# Side-chain edits in a minibinder for an AraC/XylS-type helix-turn-helix protein

Target, an HTH AraC/XylS-type domain-containing protein: MTPYQSDRIVCTLGGHKEPNLHRWGPGIRDIYALHYIVSGRGTLVTRGVSHPVGPGESFVIFPHTEVYYYPDRDDPWAYVWIEYKGEEAERLMAATCLTPDAPVTGPADRDLSPLFDIMENGNVLPHEKLRSVARLQLLLSYYIEQFPNASLARQTDYVWAAKEYIHHNYWRSGVKVADVVRSVAIERSYLFRLFREATGMSVSAYLTSYRMSRAASLLAESGLAIQAVAYSVGYQDPLYFSRAFKKTTSHTPTEYRRLHRTNDRASADRYLNNTQLPDSL

Starting minibinder: GKVKVDERGFRELGLSEEIVETIVELLEEIGVPNSDISKVYPDSPLVPRSPNVFSFILGVKLKSTGIPEFFKVTLERDPERNQVRVRVERL

The predicted pose of the binder on its target:
């Protein structure tokens, strides 16, 4: 059994402050604290830099980072905030452009303050904890949309989006190329050009190839009836499936199963020393 | 012949030749003989799972059938040991 990574995600505290003269720090927290400024102004000081923050803007306190913040004397901020931690929190924050060196956003394109109503009554009952996590994830999804990590924004890849739709939906016999086009929300001929340039094949051919690949795996790894294999990969007609499979693989499904039953190593791994992954994606 | 690798594809993901060679070796360990592989290629971008863990979908085109097989590759950075764990699993 591999060690679990850190705890999933938990909300620990949240609230709101009317216009106020409260100051905090210098100090270090062991959690994320996301603040959204409803009105007024203030300053976050962290890592030797002062960051002014105003209405509709947000700042984040990061774990293990020294911060100090204070309101503008003449126009003190009102804000809402939520505190949270866990490995899933780290993953979600990494999808935003917010970092300890860049802990402030510009103004949001809508009022985010209602989304900060996350914590229920002491947050002690299982359903309260579940709902607080769901609300936090909803809130963070807007930050990911509006203030994305530039690396992940460059990874908005229409070809991958089309492949992902196919990977999740190939099993439905009603899936058509039009559904794939709709899922990526761009012009049809543009998607087809991008897809062929990237893969060397059409969207339709990729769907068929993926279905045949999944069928081959089922034949090798299971005792499912041929009709069940066909249904499982999106074919309503087992005879048509068998003909397509033979055309693609040069074997009937039954012949393929007989020749390709696997010894079931589901996975393997290896550790490499002194090898690096890219620091940013 | 030799296993053909989509070198441009893996370079675009920022993956070293050593990692790609390791992936090819692991495919044999899970029952995909190198002699049956006509090409390996990334079929997705790298997807961050956590600050030190990334995954992507690997496509493997087979000579015997002409159909690709797909696998999940997980790459886990251990900065304390200066190591990367490469894991390949059937999708």
């Amino acid at each position: 059994m591999t060690p679990y990574q850190s705890d999933r995600i938990v909300c620990t505290l949240g609230g709101h402050k009317e216009p106020n003269l409260h100051r905090w720090g210098p100090g270090i927290r062991d959690i994320y604290a996301l603040h959204y400024i409803v009105s007024g102004r203030g300053t976050l000081v962290t890592r030797g830099v002062s960051h002014p923050v105003g209405p509709g803007e947000s700042f984040v306190i990061f774990p293990h980072t020294e911060v100090y913040y204070y309101p503008d004397r003449d126009d003190p901020w009102a804000y809402v905030w939520i505190e949270y931690k866990g490995e899933e929190a780290e993953r979600l924050m990494a999808a935003t452009c917010l970092t300890p060196d860049a802990p402030v956003t510009g103004p949001a394109d809508r009022d985010l303050s209602p989304l900060f109503d996350i914590m229920e009554n002491g947050n002690v009952l299982p359903h309260e904890k579940l709902r607080s996590v769901a609300r936090l994830q909803l809130l963070l999804s807007y930050y990911i949309e509006q203030f994305p990590n530039a690396s992940l924004a460059r990874q908005t890849d229409y070809v991958w989006a089309a492949k992902e739709y196919i990977h999740h939906n190939y099993w439905r016999s009603g899936v058509k190329v039009a559904d794939v086009v709709r899922s990526v929300a761009i012009e049809r001929s543009y998607l087809f050009r991008l897809f062929r340039e990237a893969t060397g094949m059409s969207v339709s051919a990729y769907l068929t190839s993926y279905r045949m690949s999944r069928a081959a795996s089922l034949l090798a790894e299971s005792g499912l009836a041929i009709q069940a294999v066909a249904y499982s990969v999106g074919y309503q007609d087992p005879l048509y499936f068998s003909r397509a499979f033979k055309k693609t693989t040069s074997h009937t499904p039954t012949e393929y199963r007989r020749l390709h039953r696997t010894n079931d190593r589901a996975s393997a791994d290896r550790y490499l020393n002194n090898t690096q992954l890219p620091d940013s994606l | 012949g030799k296993v053909k690798v989509d070198e441009r594809g893996f370079r675009e993901l920022g993956l070293s030749e050593e990692i790609v060679e390791t992936i090819v070796e692991l495919l044999e360990e899970i029952g995909v003989p190198n002699s049956d592989i006509s090409k390996v290629y990334p079929d997705s971008p790298l997807v961050p799972r956590s600050p030190n863990v990334f995954s992507f979908i690997l496509g493997v085109k087979l000579k015997s059938t002409g159909i690709p097989e797909f696998f999940k590759v997980t790459l886990e950075r251990d900065p304390e040991r200066n190591q990367v764990r490469v894991r390949v699993e059937r999708l």

The site combines a helical surface of the target with its C-terminal strand and tail. The binder's fifth strand pairs with target residues 266–274, and its second helix lies alongside. Its fourth strand meets the helical surface around Ser213, while a loop reaches Trp160 and Lys163. Residues numbered above 91 belong to the target, and lower numbers to the binder unless stated otherwise.

All structures and binding effects are computed estimates that have not been tested experimentally. Each mutant is built on, and compared with, the best design so far, called the reference.

## 1. Arg90Met

Arg90, in the fifth strand, hydrogen-bonds to Ala266 backbone to backbone. The predicted consequence of the edit is weakened binding. The mutant has no reliable modelled placement, so contacts cannot explain the loss. The starting design remains the reference.

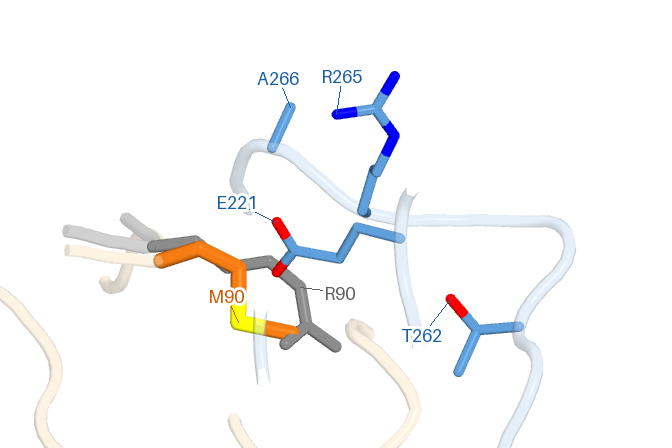
Arg90Met near target Glu221, Arg265 and Ala266, with the old side chain gray, the new one orange and target residues blue. Dashes in these pictures mark polar contacts in a single prediction; the discussion ignores those that don't recur across predictions.

## 2. Ile19Phe + Ile57Tyr + Pro68Tyr

Helical Ile19 rests on Thr275, Ile57 has no consistent target partner, and the Pro68 backbone bonds to Ser213. This form is predicted to grip the target about as tightly as the reference, which stays. Phe19 additionally reaches Leu272, Gln276 and Leu277, Tyr57 meets His167, and Tyr68 adds Met201. Losses at Pro48 and Ile67 may offset the extra aromatic packing.

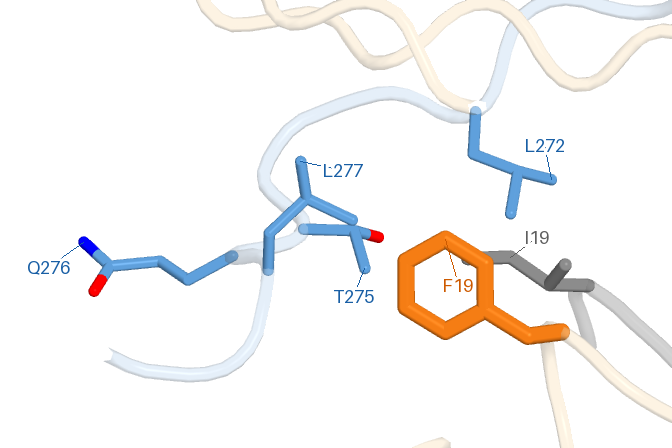
Ile19Phe beside target Leu272, Thr275, Gln276 and Leu277.

## 3. Leu46Tyr + Gln83Glu + Glu89Leu

Loop residue Leu46 touches Leu281; in the fifth strand, Gln83 hydrogen-bonds to Asn273 and Glu89 lies against Ser267. Predicted binding trails that of the reference, and the edits are dropped. No dependable pose emerges. Glutamate lacks glutamine's hydrogen-bond donor, which could matter, but no edit is isolated.

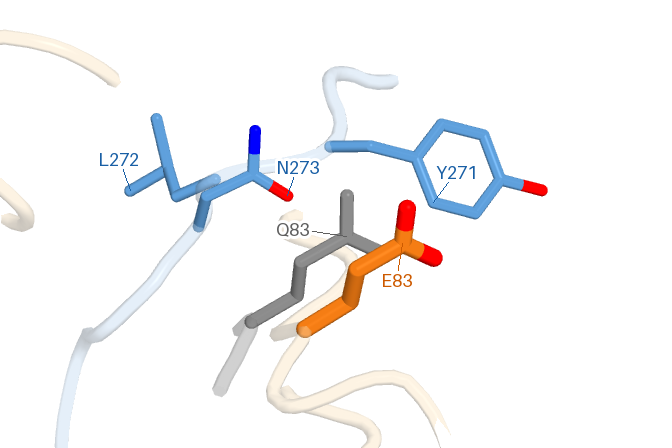
Gln83Glu beside target Tyr271, Leu272 and Asn273.

## 4. Leu13Met + Glu69Leu + Arg90Met

Leu13, in the first helix, grazes Pro278; Glu69, in the fourth strand, brushes Ser213 and Tyr256; Arg90 pairs with Ala266. One would expect this mutant to bind more tightly, and it becomes the reference.

Met13 remains peripheral, Leu69 packs against Thr249, and Met90 keeps the backbone bond while settling against Ser217, Ala220, Tyr256 and His260. Phe70 also gains Tyr206 and Ser209. Nonpolar side chains plausibly suit this helical surface, being cheaper to bury than charges. Since Arg90Met alone was unfavorable, any benefit from it apparently depends on its companions.

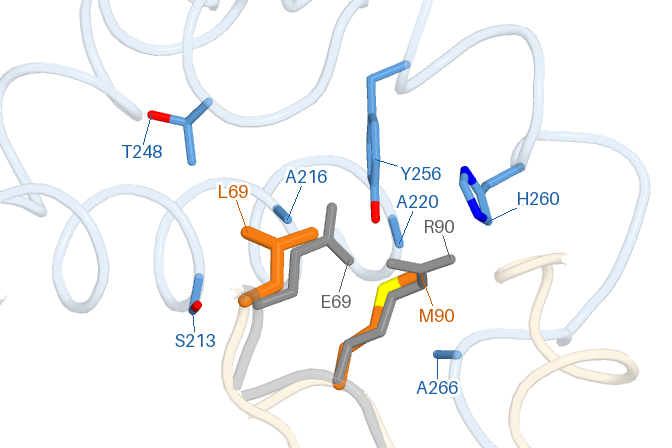
Arg90Met and Glu69Leu near target Ser213, Ala220, Thr248 and Tyr256, with the old binder laid onto the new pose.

## 5. Leu15His + Glu25Gln + Leu91Gly

Loop residue Leu15 skims Leu277 and Pro278, helical Glu25 forms a salt bridge with Arg270, and terminal Leu91 lies against Tyr210, Ser213 and Arg214. Predicted affinity worsens sharply, so the reference stands. His15 meets Pro278, Gln25 makes only a hydrogen bond to Arg270, and Gly91 retains just its backbone bond to Arg214. Losing both a charge pair and nonpolar packing probably contributes.

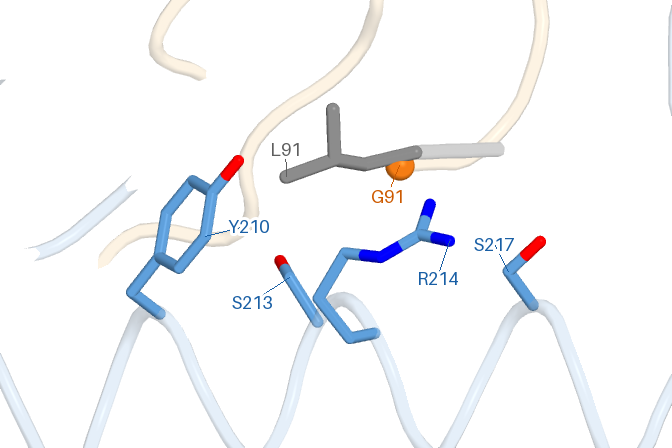
Leu91Gly beside target Tyr210, Ser213, Arg214 and Ser217.

## 6. Val86Ile

Val86, midway along the fifth strand, pairs with the Arg270 backbone and touches Leu272. The modelled consequence is strengthened binding, and this mutant becomes the reference. Ile86 keeps the same partners, while Glu29 gains Ala268 and Arg77 bonds to the Pro278 backbone. The extra methyl group may adjust the surrounding fit, though its own contacts do not explain the gain.

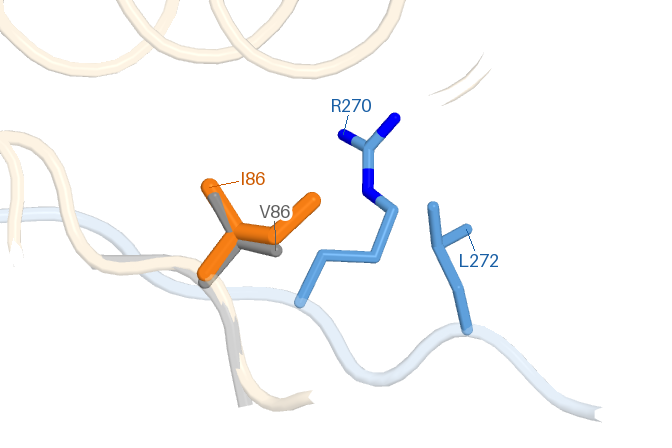
Val86Ile beside target Arg270 and Leu272.

## 7. Lys61Arg + Arg85Lys + Ile86Val

Lys61, in the third strand, has no regular target contact. Arg85 touches Tyr271 and forms a salt bridge with Asp269, and Ile86 meets Arg270 and Leu272. This form is predicted to grip less tightly and is set aside. Arg61 bonds to the Thr199 backbone, while Lys85 and Val86 keep their predecessors' partners. Reversing the previous edit may contribute, but the contacts show no clear cause.

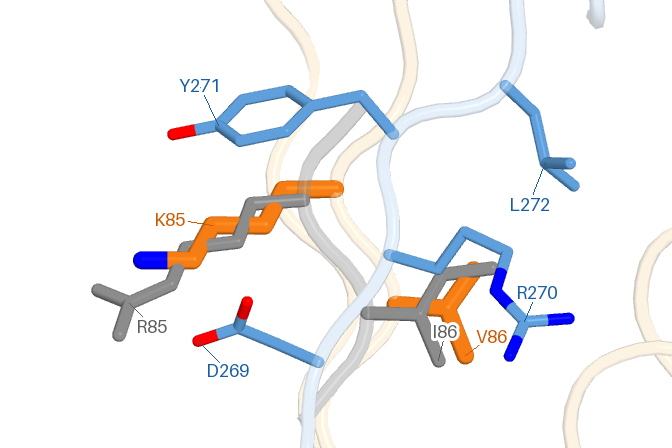
Arg85Lys and Ile86Val beside target Asp269, Arg270, Tyr271 and Leu272.

## 8. Leu15Ser + Asp43Lys + Arg85Ile

Leu15 lightly touches the tail. Loop residue Asp43 forms a salt bridge with Lys163 and a hydrogen bond with Tyr206, while Arg85 pairs with Asp269. Predicted binding falls far behind that of the reference, which is kept. The mutant cannot be placed reliably. Removing two salt bridges and bringing a positive charge toward Lys163 is a plausible cause.

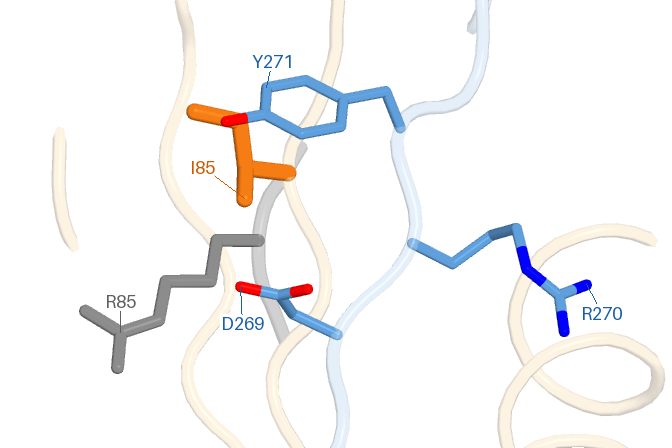
Arg85Ile beside target Asp269, Arg270 and Tyr271.

## 9. Ser38Glu + Leu62Tyr + Ile86Val

Ser38, in the first strand, lacks a steady target partner; Leu62, in the third, grazes Thr248; Ile86 meets Arg270 and Leu272. One would expect tighter binding from this mutant, which becomes the reference. Neither Glu38 nor Tyr62 contacts the target consistently, Val86 keeps the same partners, and Ser64 and Thr65 lose hydrogen bonds to it. The contacts leave the gain unexplained; an effect within the binder's fold is possible.

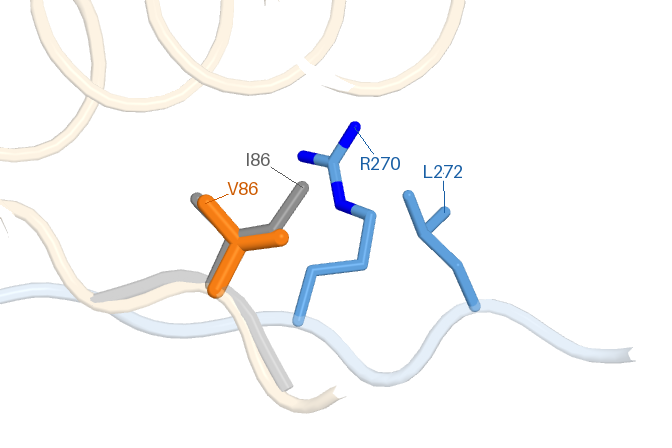
Ile86Val beside target Arg270 and Leu272.

## 10. Asp43Lys + Thr65Ser + Met90Arg

Asp43 holds Lys163 and Tyr206, loop residue Thr65 skims Lys247, Thr248 and Ser250, and Met90 lies against Ala216, Ser217, Ala220, Tyr256 and Ala266. Predicted affinity drops steeply, and the edits are discarded. No trustworthy pose is found. The charge reversal at position 43, shared with mutant 8, is a suspect, although it is never tested alone.

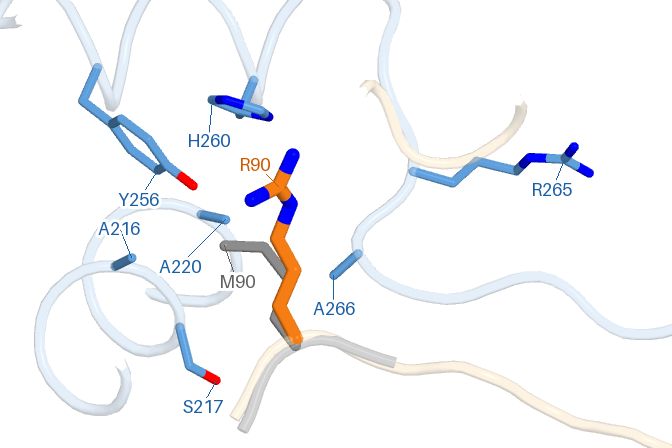
Met90Arg near target Ala216, Ala220, Tyr256 and His260, with the mutant laid onto the earlier design's pose.

## 11. Leu46Ile + Asn82Gly + Met90Arg

Leu46 touches Pro278 and Leu281, Asn82 in the fifth strand bonds to Asn274, and Met90 occupies the patch around Ala220. The predicted consequence is roughly preserved binding, leaving the reference unchanged. Ile46 retains Leu281, and Gly82 keeps only the backbone pairing. Arg90 packs against Ser217 and Ala220 and hydrogen-bonds to Tyr256 and His260. The patch seems to accept either long side chain, making Met90Arg an unlikely sole cause of mutant 10's result.

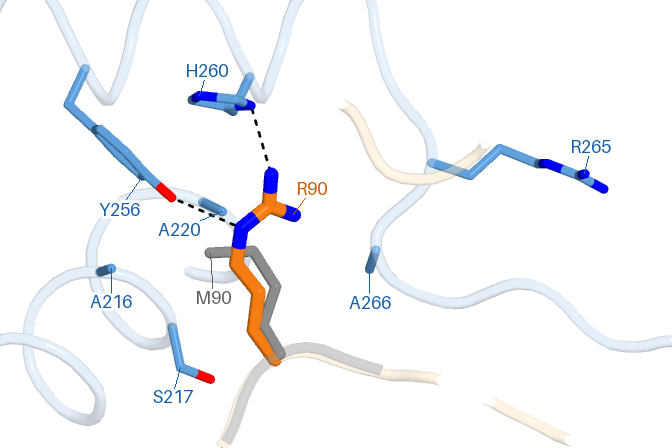
Met90Arg beside target Ser217, Ala220, Tyr256 and His260.

## 12. Gly14Met + Leu69Gln + Gln83Ile

Loop residue Gly14 brushes Pro278, Leu69 sits against Met212 and Thr248, and Gln83 bonds to Asn273. This form is predicted to grip much less tightly and is not retained. Met14 packs against Pro278, but Gln69 only skims the helical surface, and Ile83 trades Asn273 for Tyr271. The lost nonpolar packing and hydrogen bond may both count.

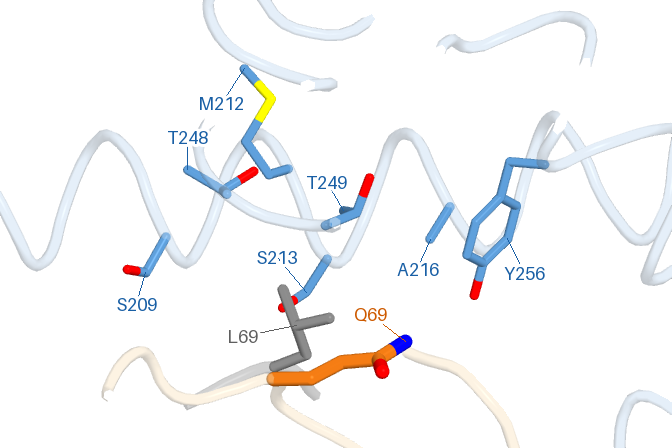
Leu69Gln near target Met212, Ser213, Thr248 and Tyr256.

## 13. Pro51His

Pro51, in a loop, makes glancing contact with the target's Gln5. Predicted binding resembles that of the reference, which remains in place. His51 hydrogen-bonds to the target's Glu87. Such a peripheral bond probably competes with water and adds little.

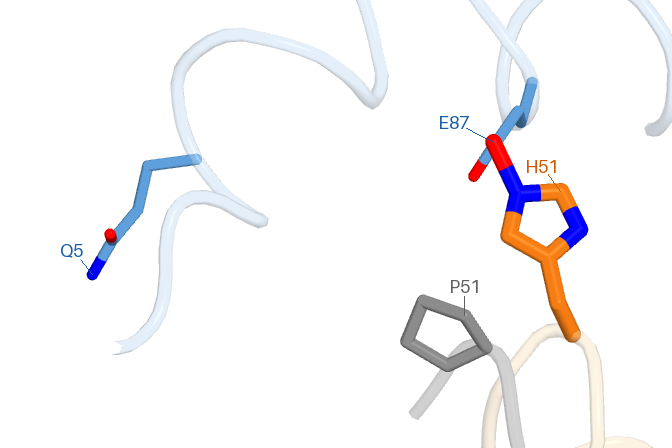
Pro51His near target Gln5 and Glu87.

## 14. Thr22Val + Pro68Asp + Val86Ile

Helical Thr22 touches Arg270, Pro68 rests on Met201 with a backbone bond to Ser209, and Val86 meets Arg270 and Leu272. One would expect weaker binding, so the reference is kept. Val22 adds Leu272, while Asp68 and Ile86 retain the existing partners. A charge beside nonpolar Met201 may be costly, but the contacts do not settle the cause.

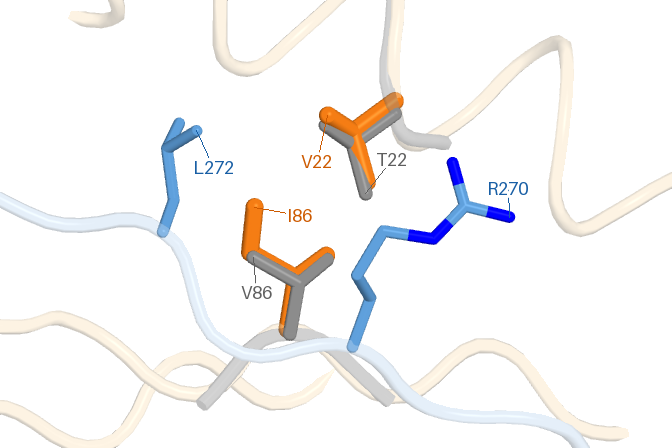
Val86Ile and Thr22Val beside target Arg270 and Leu272.

## 15. Ser44Lys + Ile67Tyr + Leu69Tyr

Loop residue Ser44 lies against Trp160. In the fourth strand, Ile67 touches Thr248, and Leu69 touches Met212 and Thr248. Predicted affinity worsens greatly, and the edits are dropped. Lys44 exchanges Trp160 for a backbone bond to Lys163, Tyr67 extends to Ala205 and Thr208, and Tyr69 shifts to Thr249. The rings may fit poorly here, and Lys44 brings like charges together.

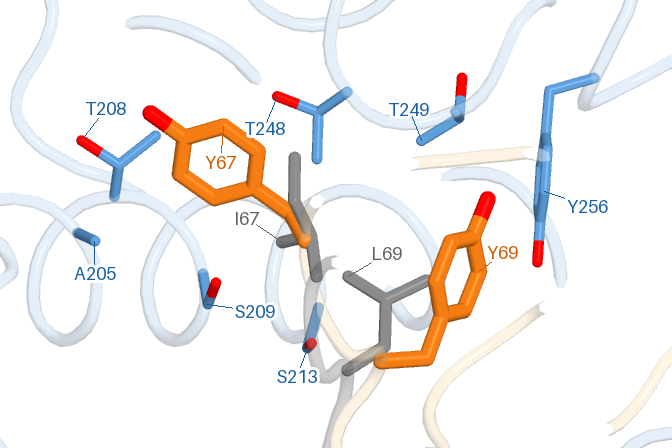
Leu69Tyr and Ile67Tyr near target Ala205, Thr208, Thr248 and Thr249.

## 16. Asp43Gly + Gln83Asn + Leu91Phe

Asp43 engages Lys163 and Tyr206, Gln83 bonds to Asn273, and Leu91 lies against Tyr210, Ser213 and Arg214. The predicted consequence is greatly weakened binding, and the reference stands. No credible pose results. Deleting the carboxylate, shortening the amide and enlarging the terminal residue could each disturb the interface.

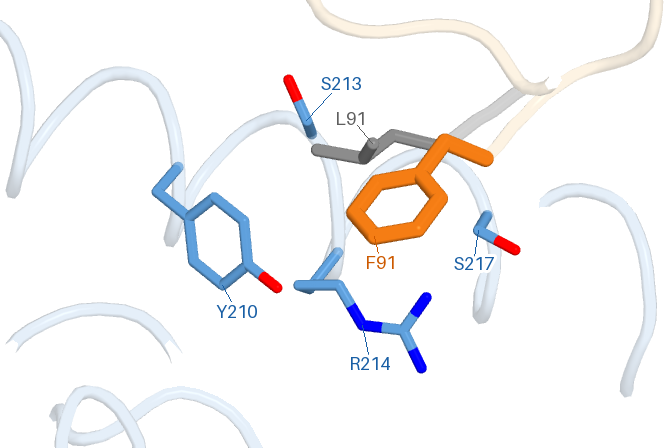
Leu91Phe beside target Tyr210, Ser213, Arg214 and Ser217.

## The resulting design

Mutant 9 is the best overall, carrying Leu13Met + Ser38Glu + Leu62Tyr + Glu69Leu + Arg90Met. It has a confidently modelled interface and is predicted to bind far better than the starting design.

Final sequence: GKVKVDERGFREMGLSEEIVETIVELLEEIGVPNSDIEKVYPDSPLVPRSPNVFSFILGVKYKSTGIPLFFKVTLERDPERNQVRVRVEML

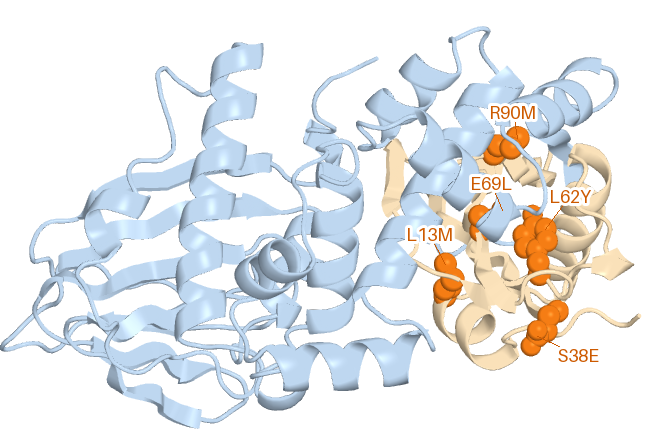
The final complex, with the target pale blue, the binder pale orange and side chains that differ from the start as orange spheres.

The predictions favor a binder strand, residues 82–90, paired with the target's C-terminal strand and flanked by complementary charges: Arg85 facing Asp269, and Glu25 and Glu29 facing Arg270. Position 86 takes valine or isoleucine, depending on context. Against the helical surface, they favor leucine at 69 and 91, beside the unvaried Phe70, and a long side chain at 90, either methionine or arginine. Asp43 should keep its acidic group toward Lys163 and Tyr206, and Gln83 its amide toward Asn273.

The predictions disfavor positive charge near Lys163, polar or aromatic replacements for Leu69, and shrinking or enlarging Leu91. These cautions come from combined edits, so individual effects remain inferred. Extra peripheral contacts, as at position 51, bring no evident predicted gain by themselves.